Researcher: The target is the preprotein translocase subunit SecD from Novipirellula.

Target sequence: MKCMIPLALTVVLLAGCEPGTTAIPGPVPPGVIIEIYAVAAVEGLGTKAAVDPTTKATINLVGPPVVQTSDIATVAKSMIEIETVGGVEPAESVPALEIVLNPAGTKKMLAATTSPNSSTLAVLVDGQVVSVPQIFSPINGSFRVTGDHRDPSFLNAISAVTGQP

Starting minibinder sequence: GLKKEMRAYMKKLKKEVKAEAKAALGKKADAKKAQEIFDKYMNKFEKFYDKQMKKYGLDPSDPENQDFVDEMQGFLMVEILKEQKKNE

The predicted pose of the binder on its target:
């Protein structure tokens, strides 16, 4: 199938085809637990240790979670194109989780991410840290969690979210 | 405009990350160095991102602007994990 009329396939490629793709949003599947914790720079009372799956460094999760499954309206898988360097065309399409919070979750997340210069979060799926994003501005309602298709913990998270409904 | 300036700076940082990750992590996995690289480049990017948002009077939380953040963070994750897995 041509995504386009002759010129539209080439020129309108971007108009008819998005960079990356997003699956249809849906609720978190039954039995899947998503938790998002603030990360502290230093061990303290009420923290628990975990491992960043990318760097393998120890991080400190601050309990209780900022948001949890009941705070999430929808999740979806998407693919993000990562442009390479040196004039080389993008070589990687990497998976991401699109998370849309419900009103209660939005309030909690906004409160937790309004602090200046301190927003590092850990996203857990079924008790495993799958991403440790840095947040540059308050989160108001939705956000994207990037990962790598070569990361087993992230792949397991994608499978759990998109699993057997 | 914003998009051109952001992409030019991101291209510069991506080159630096790739070289530093290969040099520091390419022979031996090292969680401390991996975390230092991640933090260093995210901090550099954040400073530039904040500067550009102020320059153009833009909302840093706007999803369109956040696309730059997601892309840069994703690149860091991919490059660091790639080098770390070579030595598992």
């Amino acid at each position: 199938m041509k995504c386009m009329i002759p010129l539209a396939l080439t020129v309108v490629l971007l108009a008819g085809c998005e960079p990356g793709t997003t699956a249809i949003p849906g609720p978190v599947p039954p039995g899947v637990i998503i938790e998002i914790y603030a990360v502290a720079a230093v061990e303290g009372l009420g923290t628990k240790a975990a491992v960043d799956p990318t760097t393998k460094a120890t991080i400190n999760l601050v309990g209780p979670p900022v948001v949890q499954t009941s705070d999430i309206a929808t999740v979806a898988k998407s693919m993000i194109e990562i442009e390479t360097v040196g004039g080389v065309e993008p070589a990687e399409s990497v998976p991401a989780l699109e998370i849309v919070l419900n009103p209660a979750g939005t309030k909690k997340m906004l409160a937790a991410t309004t602090s200046p210069n301190s927003s590092t979060l850990a996203v857990l799926v079924d008790g495993q840290v799958v991403s440790v994003p840095q947040i540059f501005s308050p989160i108001n309602g939705s956000f994207r969690v990037t990962g790598d298709h070569r990361d087993p913990s992230f792949l397991n998270a994608i499978s759990a979210v998109t699993g057997q409904p | 405009g914003l998009k051109k300036e952001m992409r030019a700076y991101m291209k510069k940082l991506k080159k630096e990350v790739k070289a530093e990750a290969k040099a520091a992590l390419g022979k031996k996995a090292d969680a401390k160095k991996a975390q230092e690289i991640f933090d260093k480049y995210m901090n550099k990017f954040e400073k530039f991102y904040d500067k550009q948002m102020k320059k153009y009077g833009l909302d840093p939380s706007d999803p369109e602007n956040q696309d730059f953040v997601d892309e840069m963070q994703g690149f860091l994750m991919v490059e660091i994990l790639k080098e770390q897995k070579k030595n598992e």

Modeller: All structures here, and all verdicts on whether an edit helps, harms or preserves binding, are computed rather than measured.

Researcher: The first round makes F38Y and Q84S in the binder. F38, in helix 2, rests against target Q134, and Q84, in helix 3, hydrogen-bonds to the backbone of target T55. How would the pair change engagement?

Modeller: It is predicted to weaken engagement greatly, so the starting design stays as the parent, the base for further edits. No reliable bound arrangement emerges. Serine may be too short to reach T55, or the tyrosine hydroxyl may fit poorly, but the effects cannot be separated.

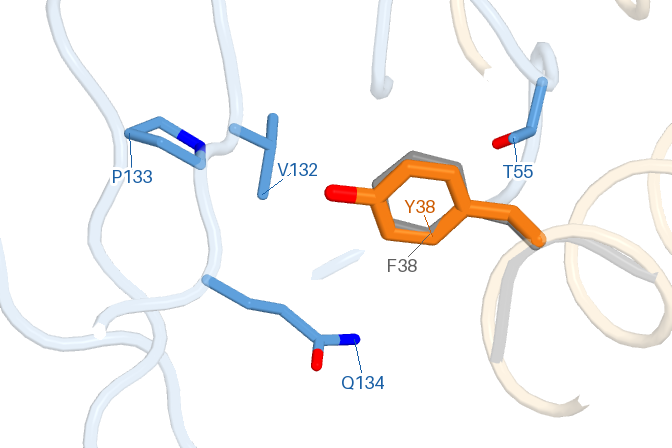
F38Y is laid onto the parent's pose near target T55, V132, P133 and Q134, with the old side chain gray, the new one orange and target residues blue. In every panel, a dashed line is a polar contact in that particular model; the description keeps to bonds found in a majority of the models.

Researcher: Next come D70S and I80V in helix 3. D70 forms a salt bridge with target R144, and I80 lies against target T54 and T55. Summarise the binding consequence.

Modelled binding aside from pose is not separable here.

Modeller: Much reduced predicted binding, with no dependable placement on the target. Serine removes the charge that pairs with R144, and valine shortens a nonpolar contact. Either could be responsible.

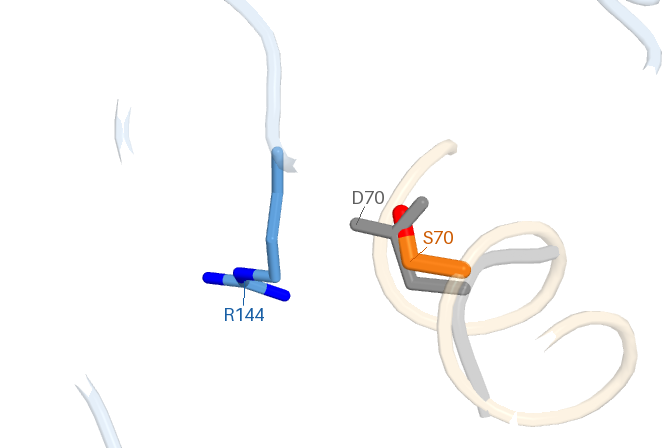
D70S is overlaid on the parent's pose beside target R144.

Researcher: Binder E71, in helix 3, touches target I82 and hydrogen-bonds to the backbone of target E83, close to that residue's negative charge. Would E71H compromise the hold?

Modeller: Yes, severely, according to the prediction, and the binder's position becomes uncertain. Histidine should ease the charge repulsion, but its ring may be unable to reproduce glutamate's backbone bond and fit.

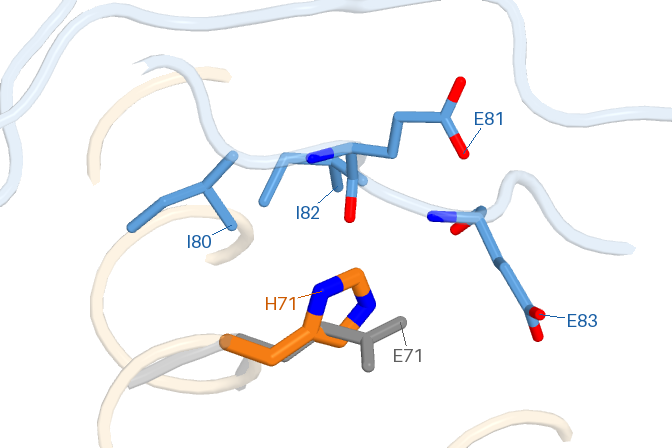
E71H is placed on the parent's pose near target I80, E81, I82 and E83.

Researcher: R7, in binder helix 1, makes a salt bridge with target E83, while Q66, in helix 3, hydrogen-bonds to target S137. How would R7K with Q66F change engagement?

Modeller: Modelled engagement is far weaker, with no trustworthy complex to inspect. Lysine keeps the charge but has less reach, and phenylalanine cannot make glutamine's hydrogen bond. Either or both may matter.

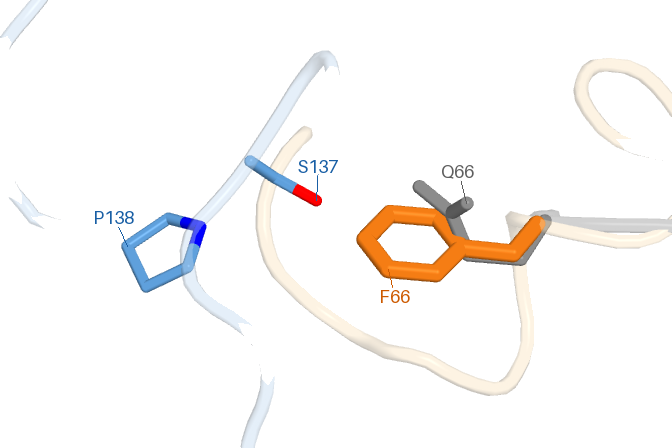
Q66F is overlaid on the parent's pose beside target S137 and P138.

Researcher: A34, in binder helix 2, sits against target T55. What is the binding consequence of A34Y?

Modeller: A large predicted reduction, and no clear docking position. Alanine probably lets the helix approach this target loop closely, leaving too little room for an aromatic ring.

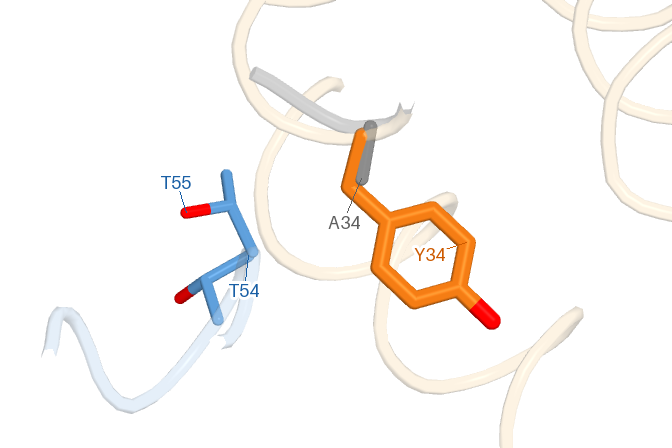
A34Y is laid onto the parent's pose next to target T54 and T55.

Researcher: Would Q84H alone loosen the hold? It replaces the binder glutamine that bonds to the backbone of target T55.

Modeller: Yes, the hold is expected to loosen sharply, with no reliable pose. Both variants that replace Q84 fare badly, and this one isolates the position, suggesting that glutamine's reach and bonding geometry matter.

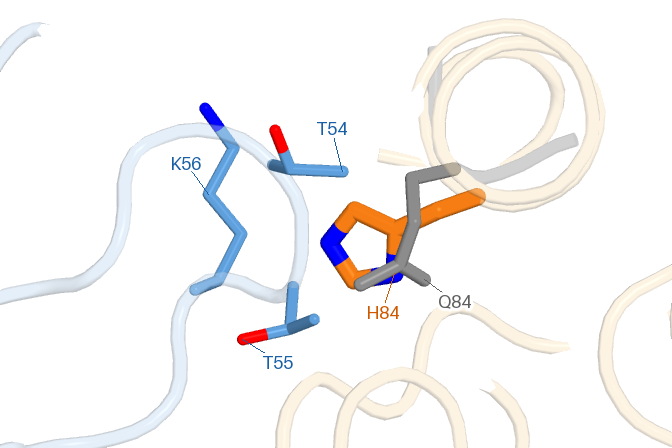
Q84H is placed on the parent's pose near target T54, T55 and K56.

Researcher: F75, in binder helix 3, leans on target I82. How would F75Y alter engagement?

Modeller: It weakens computed engagement greatly, leaving the bound geometry unresolved. The only addition is a hydroxyl, which may be costly to bury beside a nonpolar target side chain.

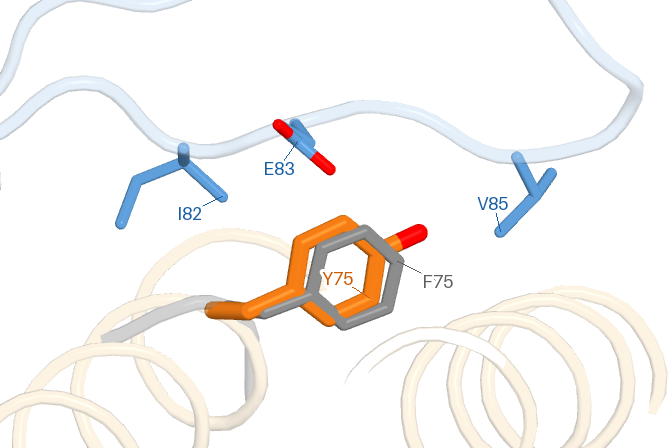
F75Y is overlaid on the parent's pose by target I82, E83 and V85.

Researcher: Binder K82, in helix 3, only grazes target R150. Summarise what K82E does to binding.

Modeller: Predicted binding falls steeply, and no convincing complex forms. A glutamate near arginine might look attractive, and the parent's marginal contact does not explain this result.

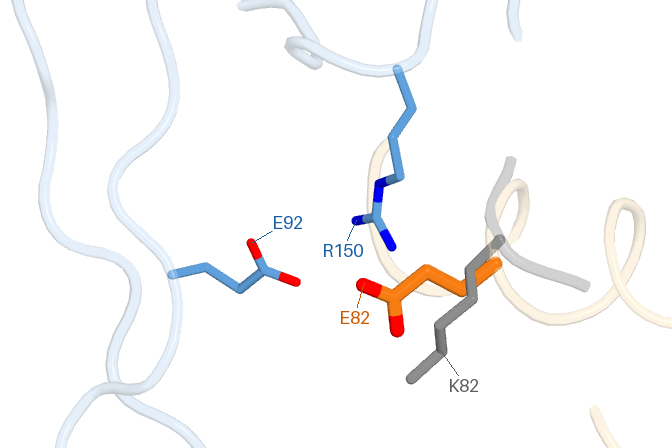
K82E is laid onto the parent's pose near target E92 and R150.

Researcher: F75R replaces the binder ring that meets target I82. Is that likely to compromise the hold?

Modeller: Yes, badly, in the prediction, which cannot place the binder with confidence. Acidic target residues lie nearby, but tyrosine and arginine both add polarity and both lose, so this position seems to prefer a nonpolar side chain.

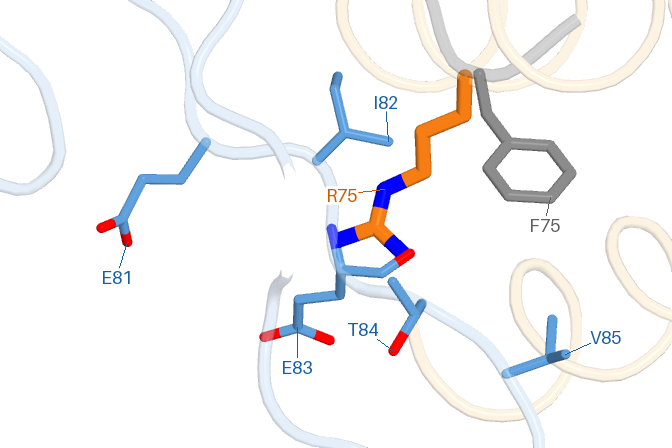
F75R is placed on the parent's pose along target E81 to V85.

Researcher: K14, in binder helix 1, hydrogen-bonds to the backbone of target E83 and lies along target V85. How would K14I affect engagement?

Modeller: Engagement is predicted to be far weaker, so the starting design is still the parent. There is no dependable pose. Isoleucine could suit V85, but its side chain cannot donate the hydrogen bond, a plausible cause.

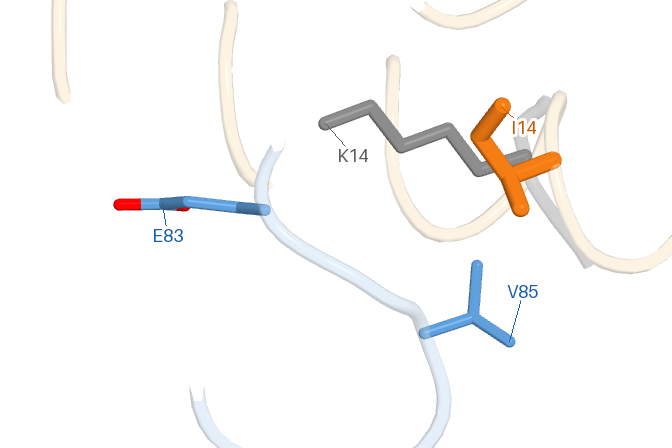
K14I is overlaid on the parent's pose beside target E83 and V85.

Researcher: G74V and V78Y come together in helix 3. G74 skims target I82 and T146, and V78 has only faint contact with target E92, V94, D148 and R150. Sum up the effect on binding.

Modeller: Greatly enhanced predicted binding, and this variant becomes the parent. V74 now nestles against I82 and T146, while Y78 lies across the target loop at D148, H149 and R150. Elsewhere, binder K18 gains a salt bridge with target E89, binder E46 a hydrogen bond to target S118, and binder D70 a contact with T146. The larger side chains probably fill underused space, and replacing glycine may steady the helix, though neither edit can be credited alone.

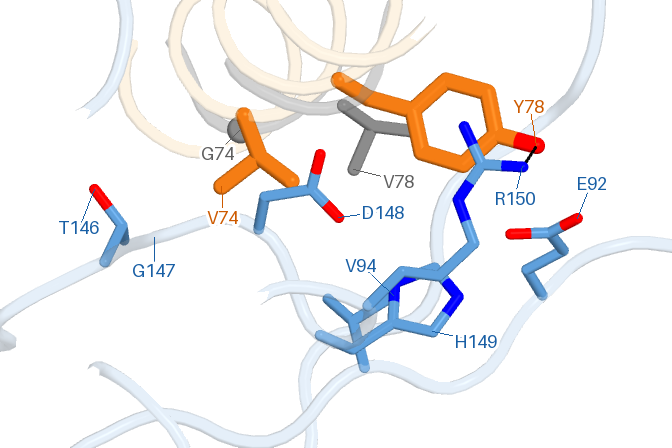
V78Y and G74V are shown with target E92, V94 and T146 to R150.

Researcher: In this parent, E46 in helix 2 bonds to target S118 and touches target F136. Would E46K compromise the hold?

Modeller: Unlikely; the hold is predicted to tighten, and the edit is carried forward. K46 keeps the F136 contact without the S118 bond. Binder D39 regains a hydrogen bond to target Q134 and binder L81 a contact with target T54, while the K18 salt bridge disappears. Lysine's charge may suit the surroundings better, although its own contacts do not explain the gain.

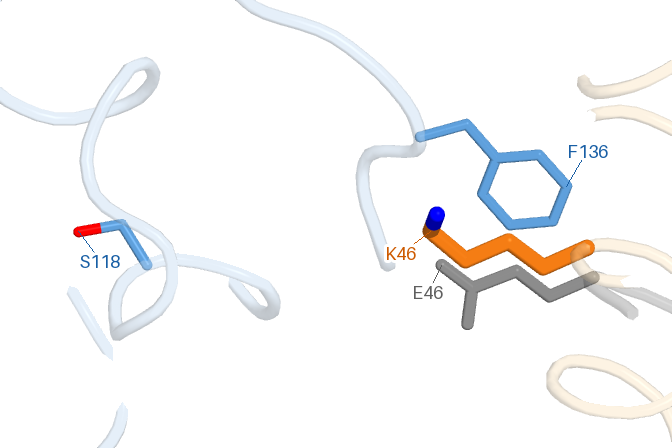
E46K is shown beside target S118 and F136.

Researcher: K46L changes that same binder position, where lysine now rests on target F136. How would engagement change?

Modeller: It weakens greatly in the prediction, with no credible bound arrangement, so K46 stays. Glutamate and lysine both support a modelled complex despite opposite charges. The position may therefore need a flexible side chain with a polar tip, which leucine lacks.

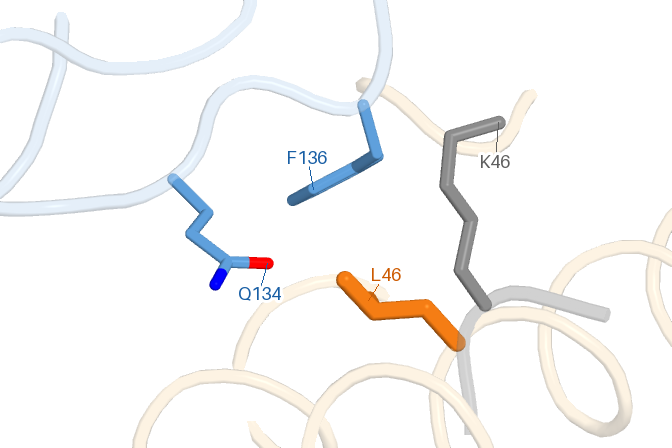
K46L is shown near target Q134 and F136.

Researcher: A31, in binder helix 2, contacts target K56 and A57. Summarise the consequence of A31P.

Modeller: Essentially unaltered predicted binding, so the parent keeps alanine. Proline touches the same residues. It often disrupts helices, but is probably tolerated here because it sits near the helix's beginning.

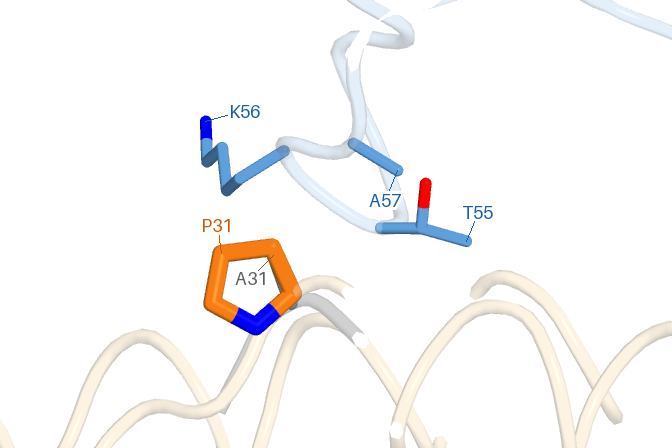
A31P is shown with target T55, K56 and A57.

Researcher: Now take K14W with Q66H. Binder K14 still bonds to the backbone of target E83 and touches V85, while binder Q66 only brushes target F136 and S137 in this parent. Would the hold suffer?

Modeller: Yes, the computed hold is far weaker, and neither edit is kept. W14 lies against target V85 and G86 without the backbone bond, and H66 scarcely reaches S137. Binder Y78 loses contact with target H149, and binder I80 with target T54, while binder E71 no longer sits near E83's charge. Losing lysine's hydrogen bond would fit the K14I result too, though Q66H may contribute.

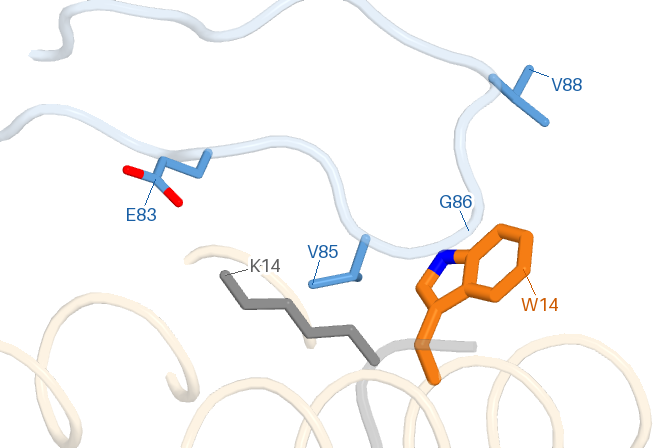
K14W is shown near target E83, V85, G86 and V88.

Researcher: Q73, in binder helix 3, presses against target P133 and hydrogen-bonds to the backbone of target Q134. What would Q73V do to engagement?

Modeller: It is expected to weaken engagement greatly, so Q73 stays. Valine loses both interactions and merely grazes target T146. Binder A31, A34 and F38 lose their respective contacts with target A57, T55 and Q134, although binder K46 gains a bond to the F136 backbone and binder V74 meets target V94. Glutamine probably anchors the binder in a way a short, nonpolar residue cannot.

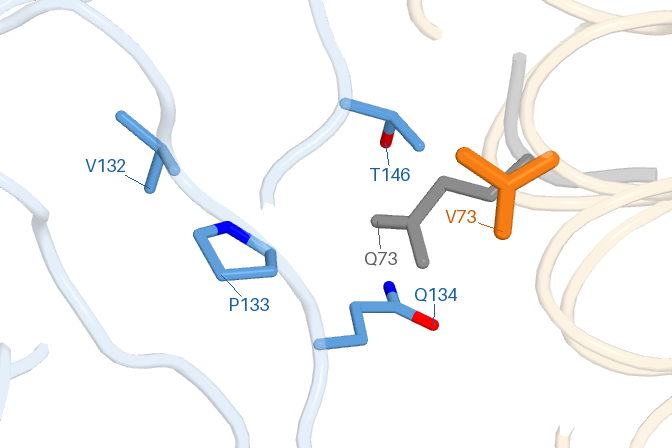
Q73V is shown with target V132, P133, Q134 and T146.

Researcher: L81, in binder helix 3, contacts target T54, D148 and D151. What is the binding consequence of L81R?

Modeller: Enhanced predicted binding, making this the new parent. R81 keeps the T54 and D148 contacts, loses D151 and comes near the positive charge of target K56. Its long stem may stand in for leucine while its charge suits the acidic loop, but no salt bridge appears, so that explanation is tentative.

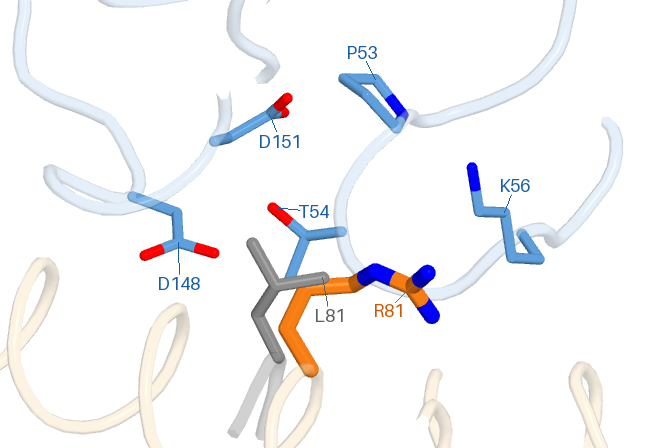
L81R is shown among target P53, T54, K56, D148 and D151.

Researcher: Which design ranks highest overall?

Modeller: The one carrying E46K, G74V, V78Y and L81R. Its predicted binding is far better than the starting design's, and its interface is modelled with confidence.

Its sequence is: GLKKEMRAYMKKLKKEVKAEAKAALGKKADAKKAQEIFDKYMNKFKKFYDKQMKKYGLDPSDPENQDFVDEMQVFLMYEIRKEQKKNE

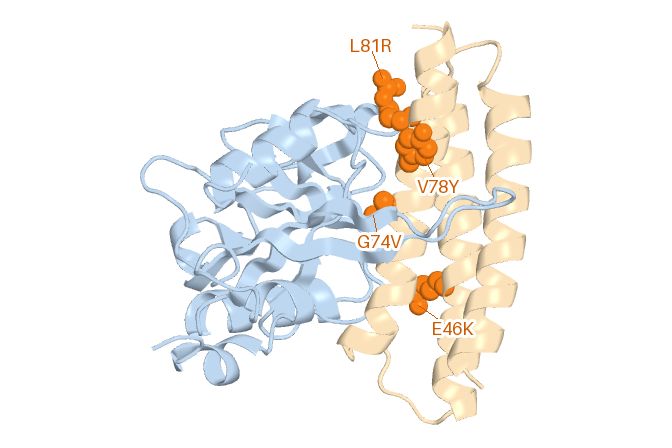
The whole final complex is shown with the target pale blue, the binder pale orange and the side chains that differ from the start as orange spheres.

Researcher: What does this target want from a binder?

Modeller: The predictions favor a well-filled helix 3 face, with V74 against target I82 and T146, and aromatic Y78 against target H149 and R150, hydrogen-bonding to the latter. Those edits are supported only as a pair. Position 75, which ends up against target V85, does best as nonpolar phenylalanine, and arginine outranks leucine at 81.

They also favor polar side chains long enough to bond to the target's backbone: binder K14 to E83, E71 also to E83, Q73 to Q134 and Q84 to T55. The best design retains salt bridges from acidic D67 and D70 to target R144, and surrounds target F136 with M42, F45, Y49, V69 and K46, where lysine ranks above glutamate and leucine.

The predictions argue against replacing those backbone-bonding residues, adding bulk at binder A34, adding polarity at F75, putting leucine at 46 or reversing the charge of K82. A nearby target charge alone is a poor guide to which side chain will be favored.